The target is ferrous iron transport protein A from an Anaerolineales bacterium.

Target sequence: MWKNYGSGGGNGRLPPINRMKISLNNLQPGDVAQITAIDTQNSARLDKLASLGLVPGSLIRLQQRRPAYVVRVGETQLSLDDAVAREILVQPIAEQ

Starting minibinder sequence: QPEYETIYHDPDTGMVYLRDKKTNKPVQPALAGSKKEREALADLMERWPTMSAEEVKAEIKKILNQ

Every structure and outcome described here is a computational prediction, and none has been confirmed by experiment.

## Design 1

Leu31Ala + Arg38Lys in the binder is predicted to destabilize the complex relative to the starting design, which remains the incumbent, or best so far. Loop residue Leu31 rests against the target's helical Leu52, whereas alanine only grazes it. Binder Met15 also loses target Leu80, and helix position 38 has no steady contact either way. Reduced hydrophobic contact may contribute, but the two substitutions cannot be separated.

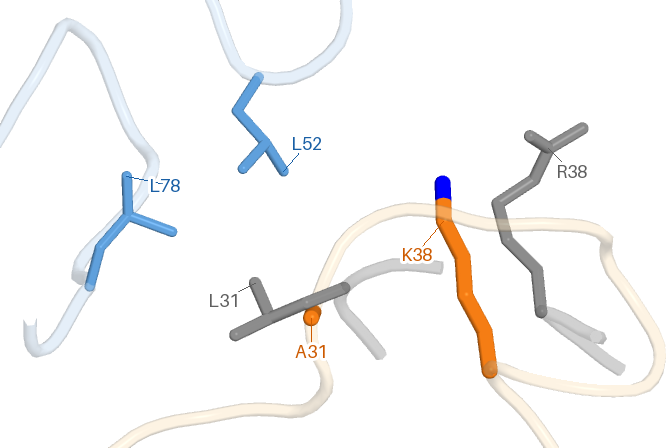
Leu31Ala + Arg38Lys, with old side chains in gray, new ones in orange and target Leu52 and Leu78 in blue. Throughout, dashed lines are the polar contacts of just the one model drawn; only those that persist from model to model count as bonds in the text.

## Design 2

Pro2Tyr + Val16Phe falls far behind in the prediction, and the binder can no longer be placed reliably. Pro2 only brushes target Gln64, but Val16, in the binder's second strand, nestles among target Ala68, Ser79, Leu80 and Asp81 and pairs its backbone with Ser79. A phenyl ring plausibly crowds this site, though Tyr2 may share the blame.

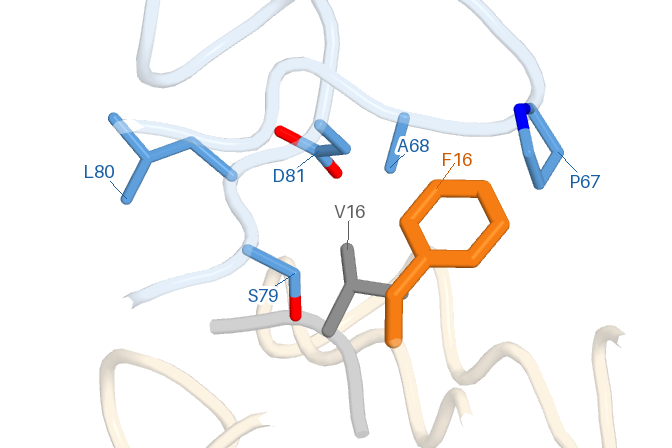
Val16Phe with target Pro67, Ala68, Ser79, Leu80 and Asp81.

## Design 3

With Tyr4Phe + Pro29Lys, predicted binding is essentially unchanged, so the incumbent stays. In the first strand, phenylalanine keeps tyrosine's contacts with target Gln64, Pro67 and Val70, suggesting that the ring suffices here. Loop residue Lys29 forms a backbone hydrogen bond with target Gln77, which proline hardly reached. Binder Ala30 gains target Thr76 while Met15 loses target Leu80, so gains and losses may cancel.

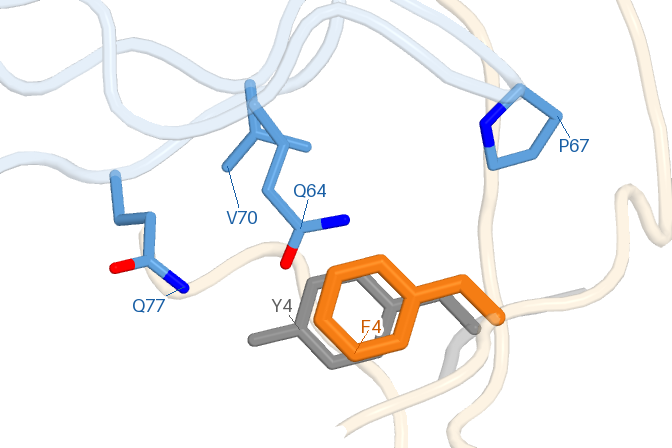
Tyr4Phe with target Gln64, Pro67, Val70 and Gln77.

## Design 4

Met15Ile + Pro29Asp is predicted to stabilize the complex and becomes the incumbent. Ile15, in the second strand, keeps target Leu52 but gives up Leu80, and its branched side chain suits a strand. Asp29 lies against target Gln77, bonding backbone to backbone and adding a further hydrogen bond to that residue's main chain. Binder Val27 also gains target Val70.

Proline lacks a backbone NH, so replacing it may help the loop pair with the target's strand. Lys29 paired too, without a net gain, so that pairing cannot be the whole explanation.

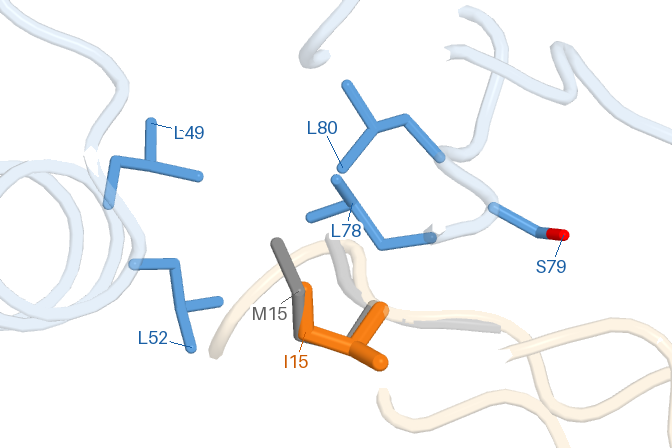
Met15Ile with target Leu49, Leu52, Leu78, Ser79 and Leu80.

## Design 5

Ile15Gln + Gln28Arg is predicted to bind worse and is dropped. Where isoleucine sat against target Leu52, glutamine only skims Leu52 and Ser79. Loop position 28 loses its contact with target Leu78, and binder Val27 loses target Val70. These target side chains are all hydrophobic apart from the serine, so the more polar replacements probably cover them less well.

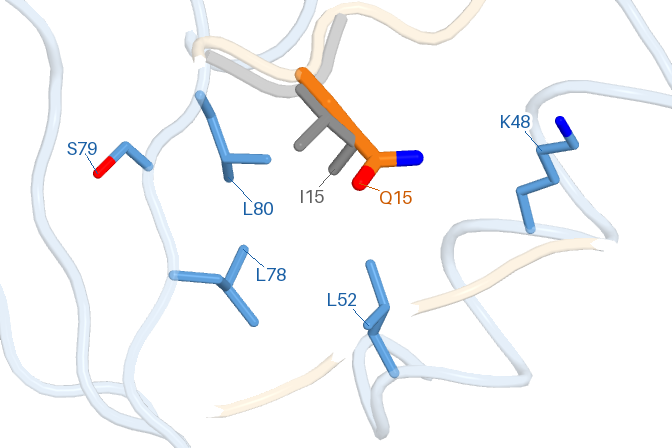
Ile15Gln with target Lys48, Leu52, Leu78, Ser79 and Leu80.

## Design 6

Leu31Ala + Val56Ile comes out ahead in the prediction and takes over as incumbent. Alanine again trades leucine's firm contact with target Leu52 for a light one, now also brushing Thr76 and Leu78. Position 56, in the second helix, has no steady target contact before or after.

The contacts do not explain the gain. Leu31Ala also appeared in Design 1, with another partner and background and the opposite result, so a large side chain at 31 is evidently not essential.

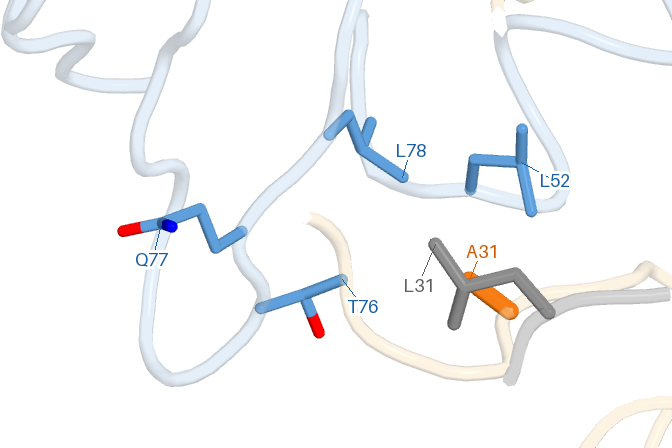
Leu31Ala with target Leu52, Thr76, Gln77 and Leu78.

## Design 7

Val16Thr + Asn24Gly leaves predicted binding about level, and neither is kept. Threonine, shaped much like valine, preserves the backbone pairing with target Ser79 and adds hydrogen bonds to that residue, but loses Leu80. The polar gain may offset the hydrophobic loss. Position 24, in the third strand, makes no steady contact in either form.

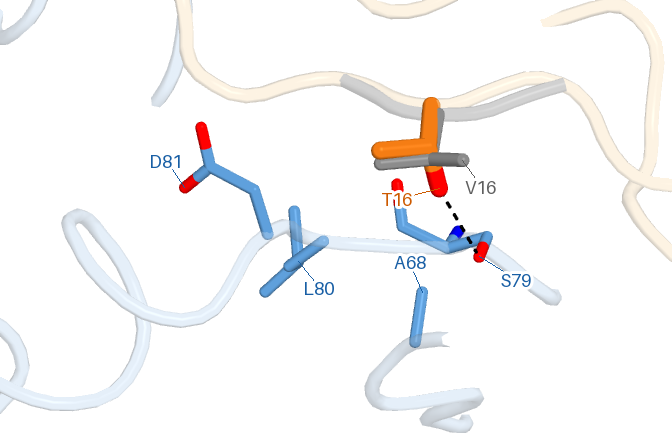
Val16Thr with target Ala68, Ser79, Leu80 and Asp81.

## Design 8

Predicted binding is much weaker with Leu18Val + Glu37Leu, so the incumbent stands. From the second strand, Leu18 spans target Pro67, Ala68 and Ser79, while the shorter valine reaches only Pro67. In the first helix, Leu37 cannot maintain glutamate's salt bridge with target Lys48. Binder Tyr4 also loses target Val70. Either the lost reach or the lost charge could be responsible.

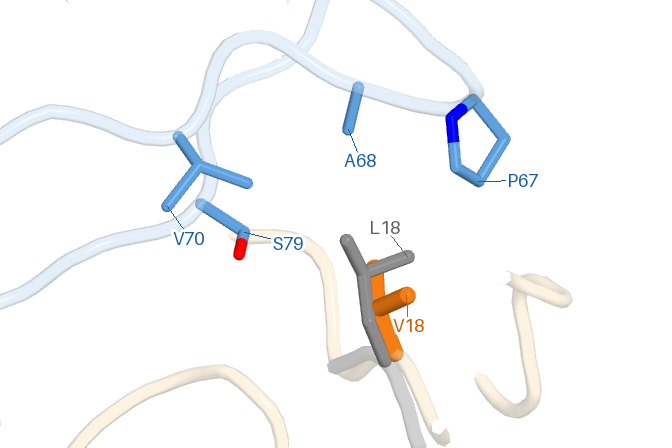
Leu18Val with target Pro67, Ala68, Val70 and Ser79.

## Design 9

Gln28Pro + Ala32His improves predicted binding, giving a new incumbent. Pro28 retains target Leu78, gives up a hydrogen bond to Ser79 and may stiffen the loop. Further along that loop, histidine settles against target Lys48 and Leu52, which alanine scarcely reached, plausibly covering more of the target's helix.

Other binder residues adjust. Tyr4 gains a hydrogen bond to target Gln77, and Leu18 loses target Ala68. Val27 exchanges target Val70 and a backbone hydrogen bond to Gln77 for close contact with Gln77 and Leu78. The credit belongs to the pair.

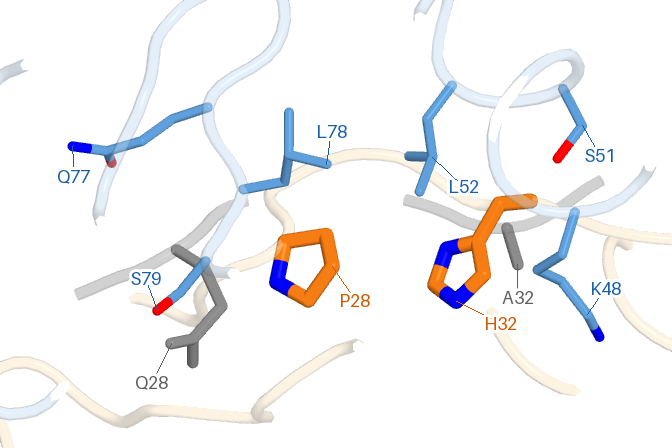
Gln28Pro + Ala32His with target Lys48, Ser51, Leu52, Gln77, Leu78 and Ser79.

## Design 10

Asp29Asn + Leu64Ala is predicted to destabilize the complex severely and is discarded. Asparagine keeps aspartate's interactions with target Gln77, while shortening helix residue 64 removes only a faint contact with target Lys48. Elsewhere, binder Ile15 gains target Lys48 as His32 loses it, Val16 loses target Leu80, and Tyr4 loses its bond to target Gln77. The local changes hardly explain so large a drop, though Leu64 may help hold the binder's shape.

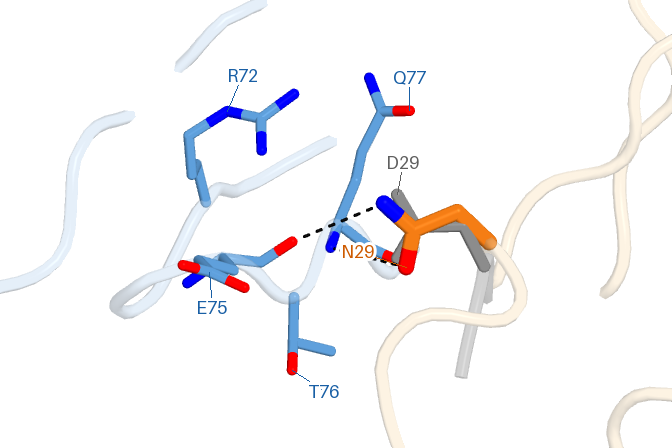
Asp29Asn with target Arg72, Glu75, Thr76 and Gln77.

## Design 11

Gly33Ser + Leu64Arg is predicted to bind far worse, leaving the incumbent in place. The backbone of loop residue Gly33 hydrogen-bonds to target Ser51, whereas serine merely grazes Ser51 and Leu52. Binder Arg64 and Ile15 now meet target Lys48, but His32 loses both Lys48 and Leu52, and Val16 loses target Leu80. The loop may need glycine's flexibility, and arginine beside a lysine could be repulsive.

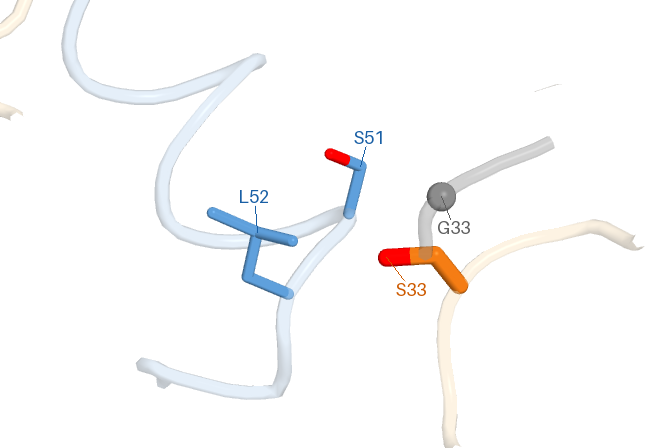
Gly33Ser with target Ser51 and Leu52, the old binder laid onto the new pose.

## Design 12

Pro2Arg + Asp29Ser makes no appreciable difference to predicted binding and is not adopted. Near the N-terminus, Arg2 keeps proline's backbone hydrogen bond to target Gln64. Ser29 reproduces aspartate's interactions with target Gln77, although binder Val16 loses target Leu80. A negative charge at 29 therefore seems dispensable.

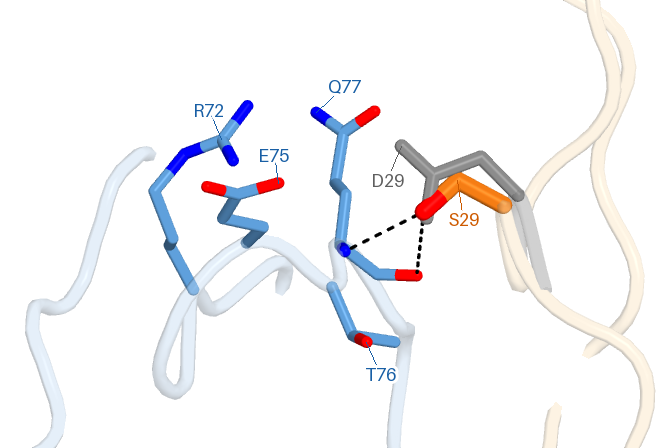
Asp29Ser with target Arg72, Glu75, Thr76 and Gln77.

## Design 13

Gly14Asn + Ile15Glu sharply reduces predicted binding, leaves no trustworthy model of the complex and is dropped. In the incumbent's second strand, Gly14 pairs its backbone with target Asp81 and Ile15 covers target Leu52. A side chain at 14 may obstruct that close approach, while glutamate would bring charge to a hydrophobic patch. The latter reading agrees with the setback for Gln15 in Design 5.

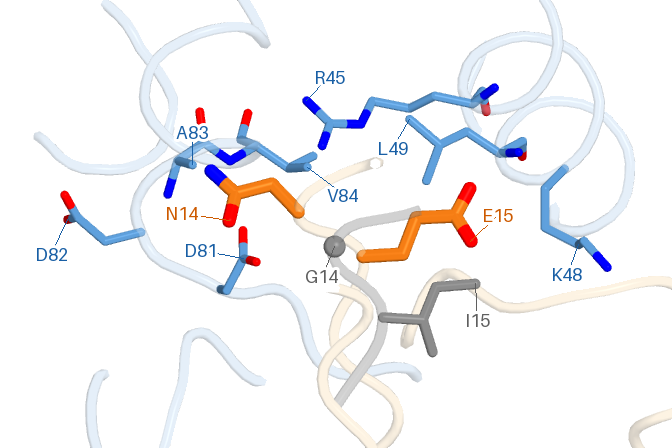
Gly14Asn + Ile15Glu laid onto the earlier design's pose, with target Arg45, Lys48, Leu49, Asp81 and Val84.

## Design 14

Pro2Glu + Asp29Asn comes out far behind in the prediction and is set aside. Glu2 loses the bond to target Gln64 and only brushes Arg66 and Pro67. Asn29 moves from target Gln77 to Leu78 and the Ser79 backbone, while binder Pro28 and Ala30 take up bonds to Gln77. The loop appears to have slipped along the target's strand. Binder Leu18 regains target Ala68, but Ile15 loses target Leu52, and Tyr4 and Val27 lose target Gln77.

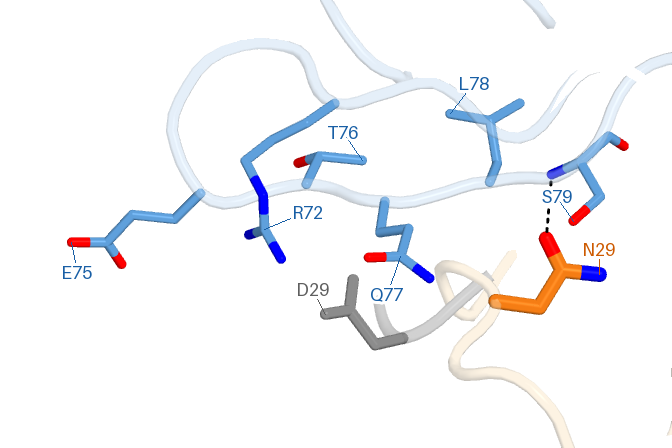
Asp29Asn with target Arg72, Glu75, Thr76, Gln77, Leu78 and Ser79.

## Design 15

For Pro2Glu + Ala53Lys, predicted binding is about the same, and the incumbent is retained. This time Glu2 keeps the backbone bond to target Gln64, and binder Tyr4 gains a hydrogen bond to target Gln63. Helix position 53 has no steady contact either way. The tolerance of Glu2 here casts suspicion on Asn29 in Design 14, although it is never tested alone.

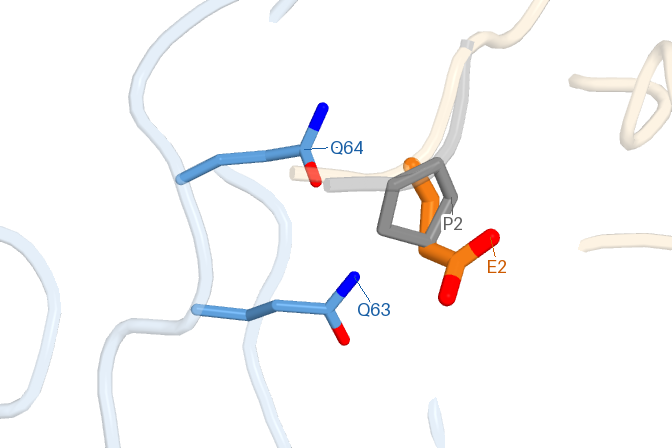
Pro2Glu with target Gln63 and Gln64.

## Design 16

Leu18Ile + Val27Asp greatly weakens predicted binding and is not kept. Isoleucine only skims target Pro67, Val70 and Ser79, where leucine sat firmly against Pro67 and Ser79. As with Val18, branching near the backbone may fit poorly. In the third strand, Asp27 adds a hydrogen bond to target Gln77 but abandons the hydrophobic Leu78.

Binder Asp29 gains a salt bridge to target Arg72, and Ile15 reaches target Lys48. Meanwhile, Pro2 loses target Gln64 and Tyr4 loses target Val70 and Gln77. New polar bonds apparently fail to compensate for the disrupted fit.

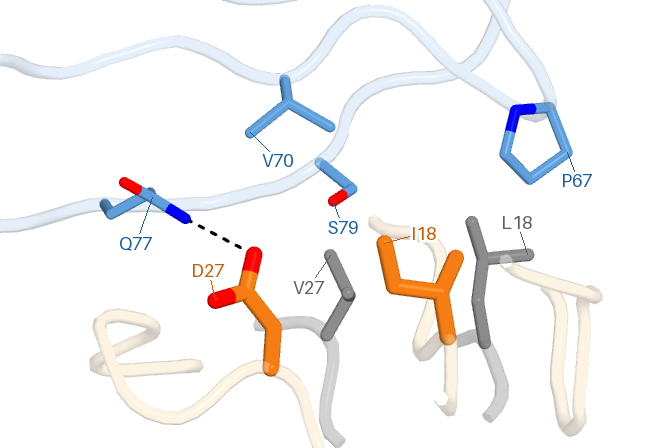
Val27Asp + Leu18Ile with target Pro67, Val70, Gln77 and Ser79, the old binder laid onto the new pose.

## Design 17

Lys25Glu + His32Ile is predicted to bind worse, so the incumbent holds. Isoleucine keeps target Leu52 but loses Lys48, and the hydrogen bonds from binder Gly33 to target Ser51 and from Tyr4 to target Gln77 disappear. Strand position 25 has no steady contact in either form, making the loss of histidine the likelier cause.

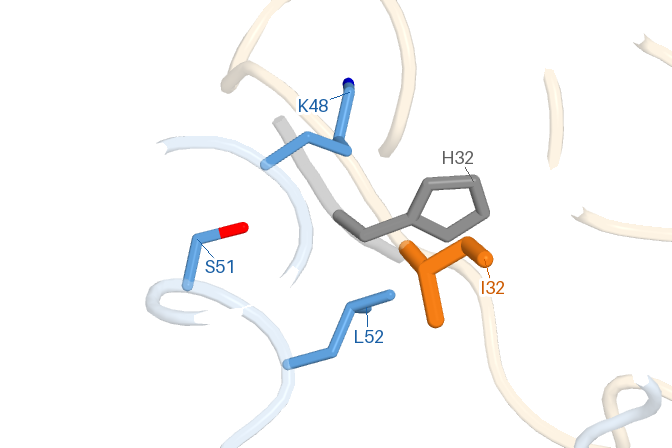
His32Ile with target Lys48, Ser51 and Leu52.

## Design 18

His32Tyr + Glu37Ser is predicted to destabilize the complex greatly and is discarded. Tyrosine, like isoleucine, keeps target Leu52 but not Lys48, and serine forfeits the salt bridge to that same lysine. Binder Gly33 loses target Ser51, and Val16 loses target Leu80. Releasing Lys48 from both positions may explain why the drop exceeds that of Design 17.

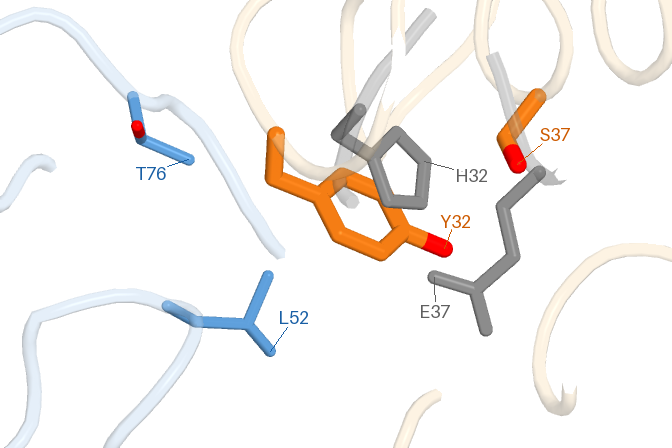
His32Tyr + Glu37Ser with target Leu52 and Thr76, the old binder laid onto the new pose.

## The final design

Design 9 is the best overall and is predicted to bind far better than the start, with a confidently modelled interface. It carries Met15Ile, Gln28Pro, Pro29Asp, Leu31Ala, Ala32His and Val56Ile.

Final sequence: QPEYETIYHDPDTGIVYLRDKKTNKPVPDAAHGSKKEREALADLMERWPTMSAEEIKAEIKKILNQ

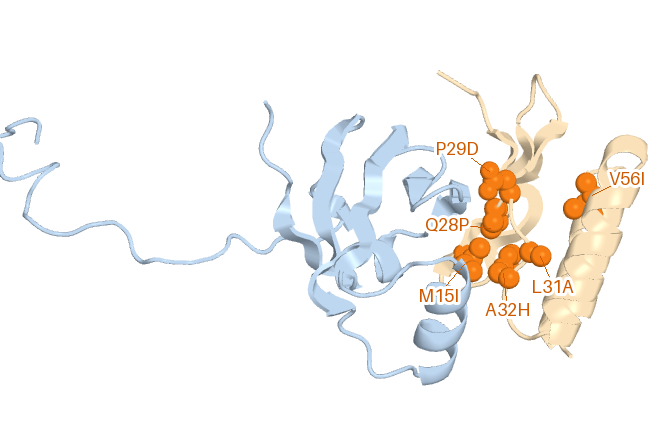
The final complex, with the target pale blue, the binder pale orange and side chains that differ from the start as orange spheres.

## What the target favors

Because substitutions came in pairs, preferences at single positions are inferences. The predictions favor backbone pairing with target Gln77, Ser79 and Asp81, supplied by binder positions 29, 16 and 14. These suit aspartate or serine at 29, valine or threonine at 16, and glycine at 14. Binder His9 also bonds to target Asp81, and the backbones of Pro11 and Asp12 to target Arg45, though none of these was varied.

Around that pairing, the models favor hydrophobic cover: an aromatic ring at binder position 4 and leucine at 18 over target Pro67, isoleucine at 15 on target Leu52, and Val27 and Pro28 against target Leu78. On the target's helix, they favor binder His32 across Lys48 and Leu52, Gly33 bonding to Ser51, and Glu37 paired with Lys48. Binder Leu64 seems worth keeping despite its faint contact, while position 2 accepts either charge.

The predictions argue against bulk at binder positions 14, 16 and 33, polar side chains at 15 and 27, valine or isoleucine at 18, asparagine at 29, and removing the acid at 37.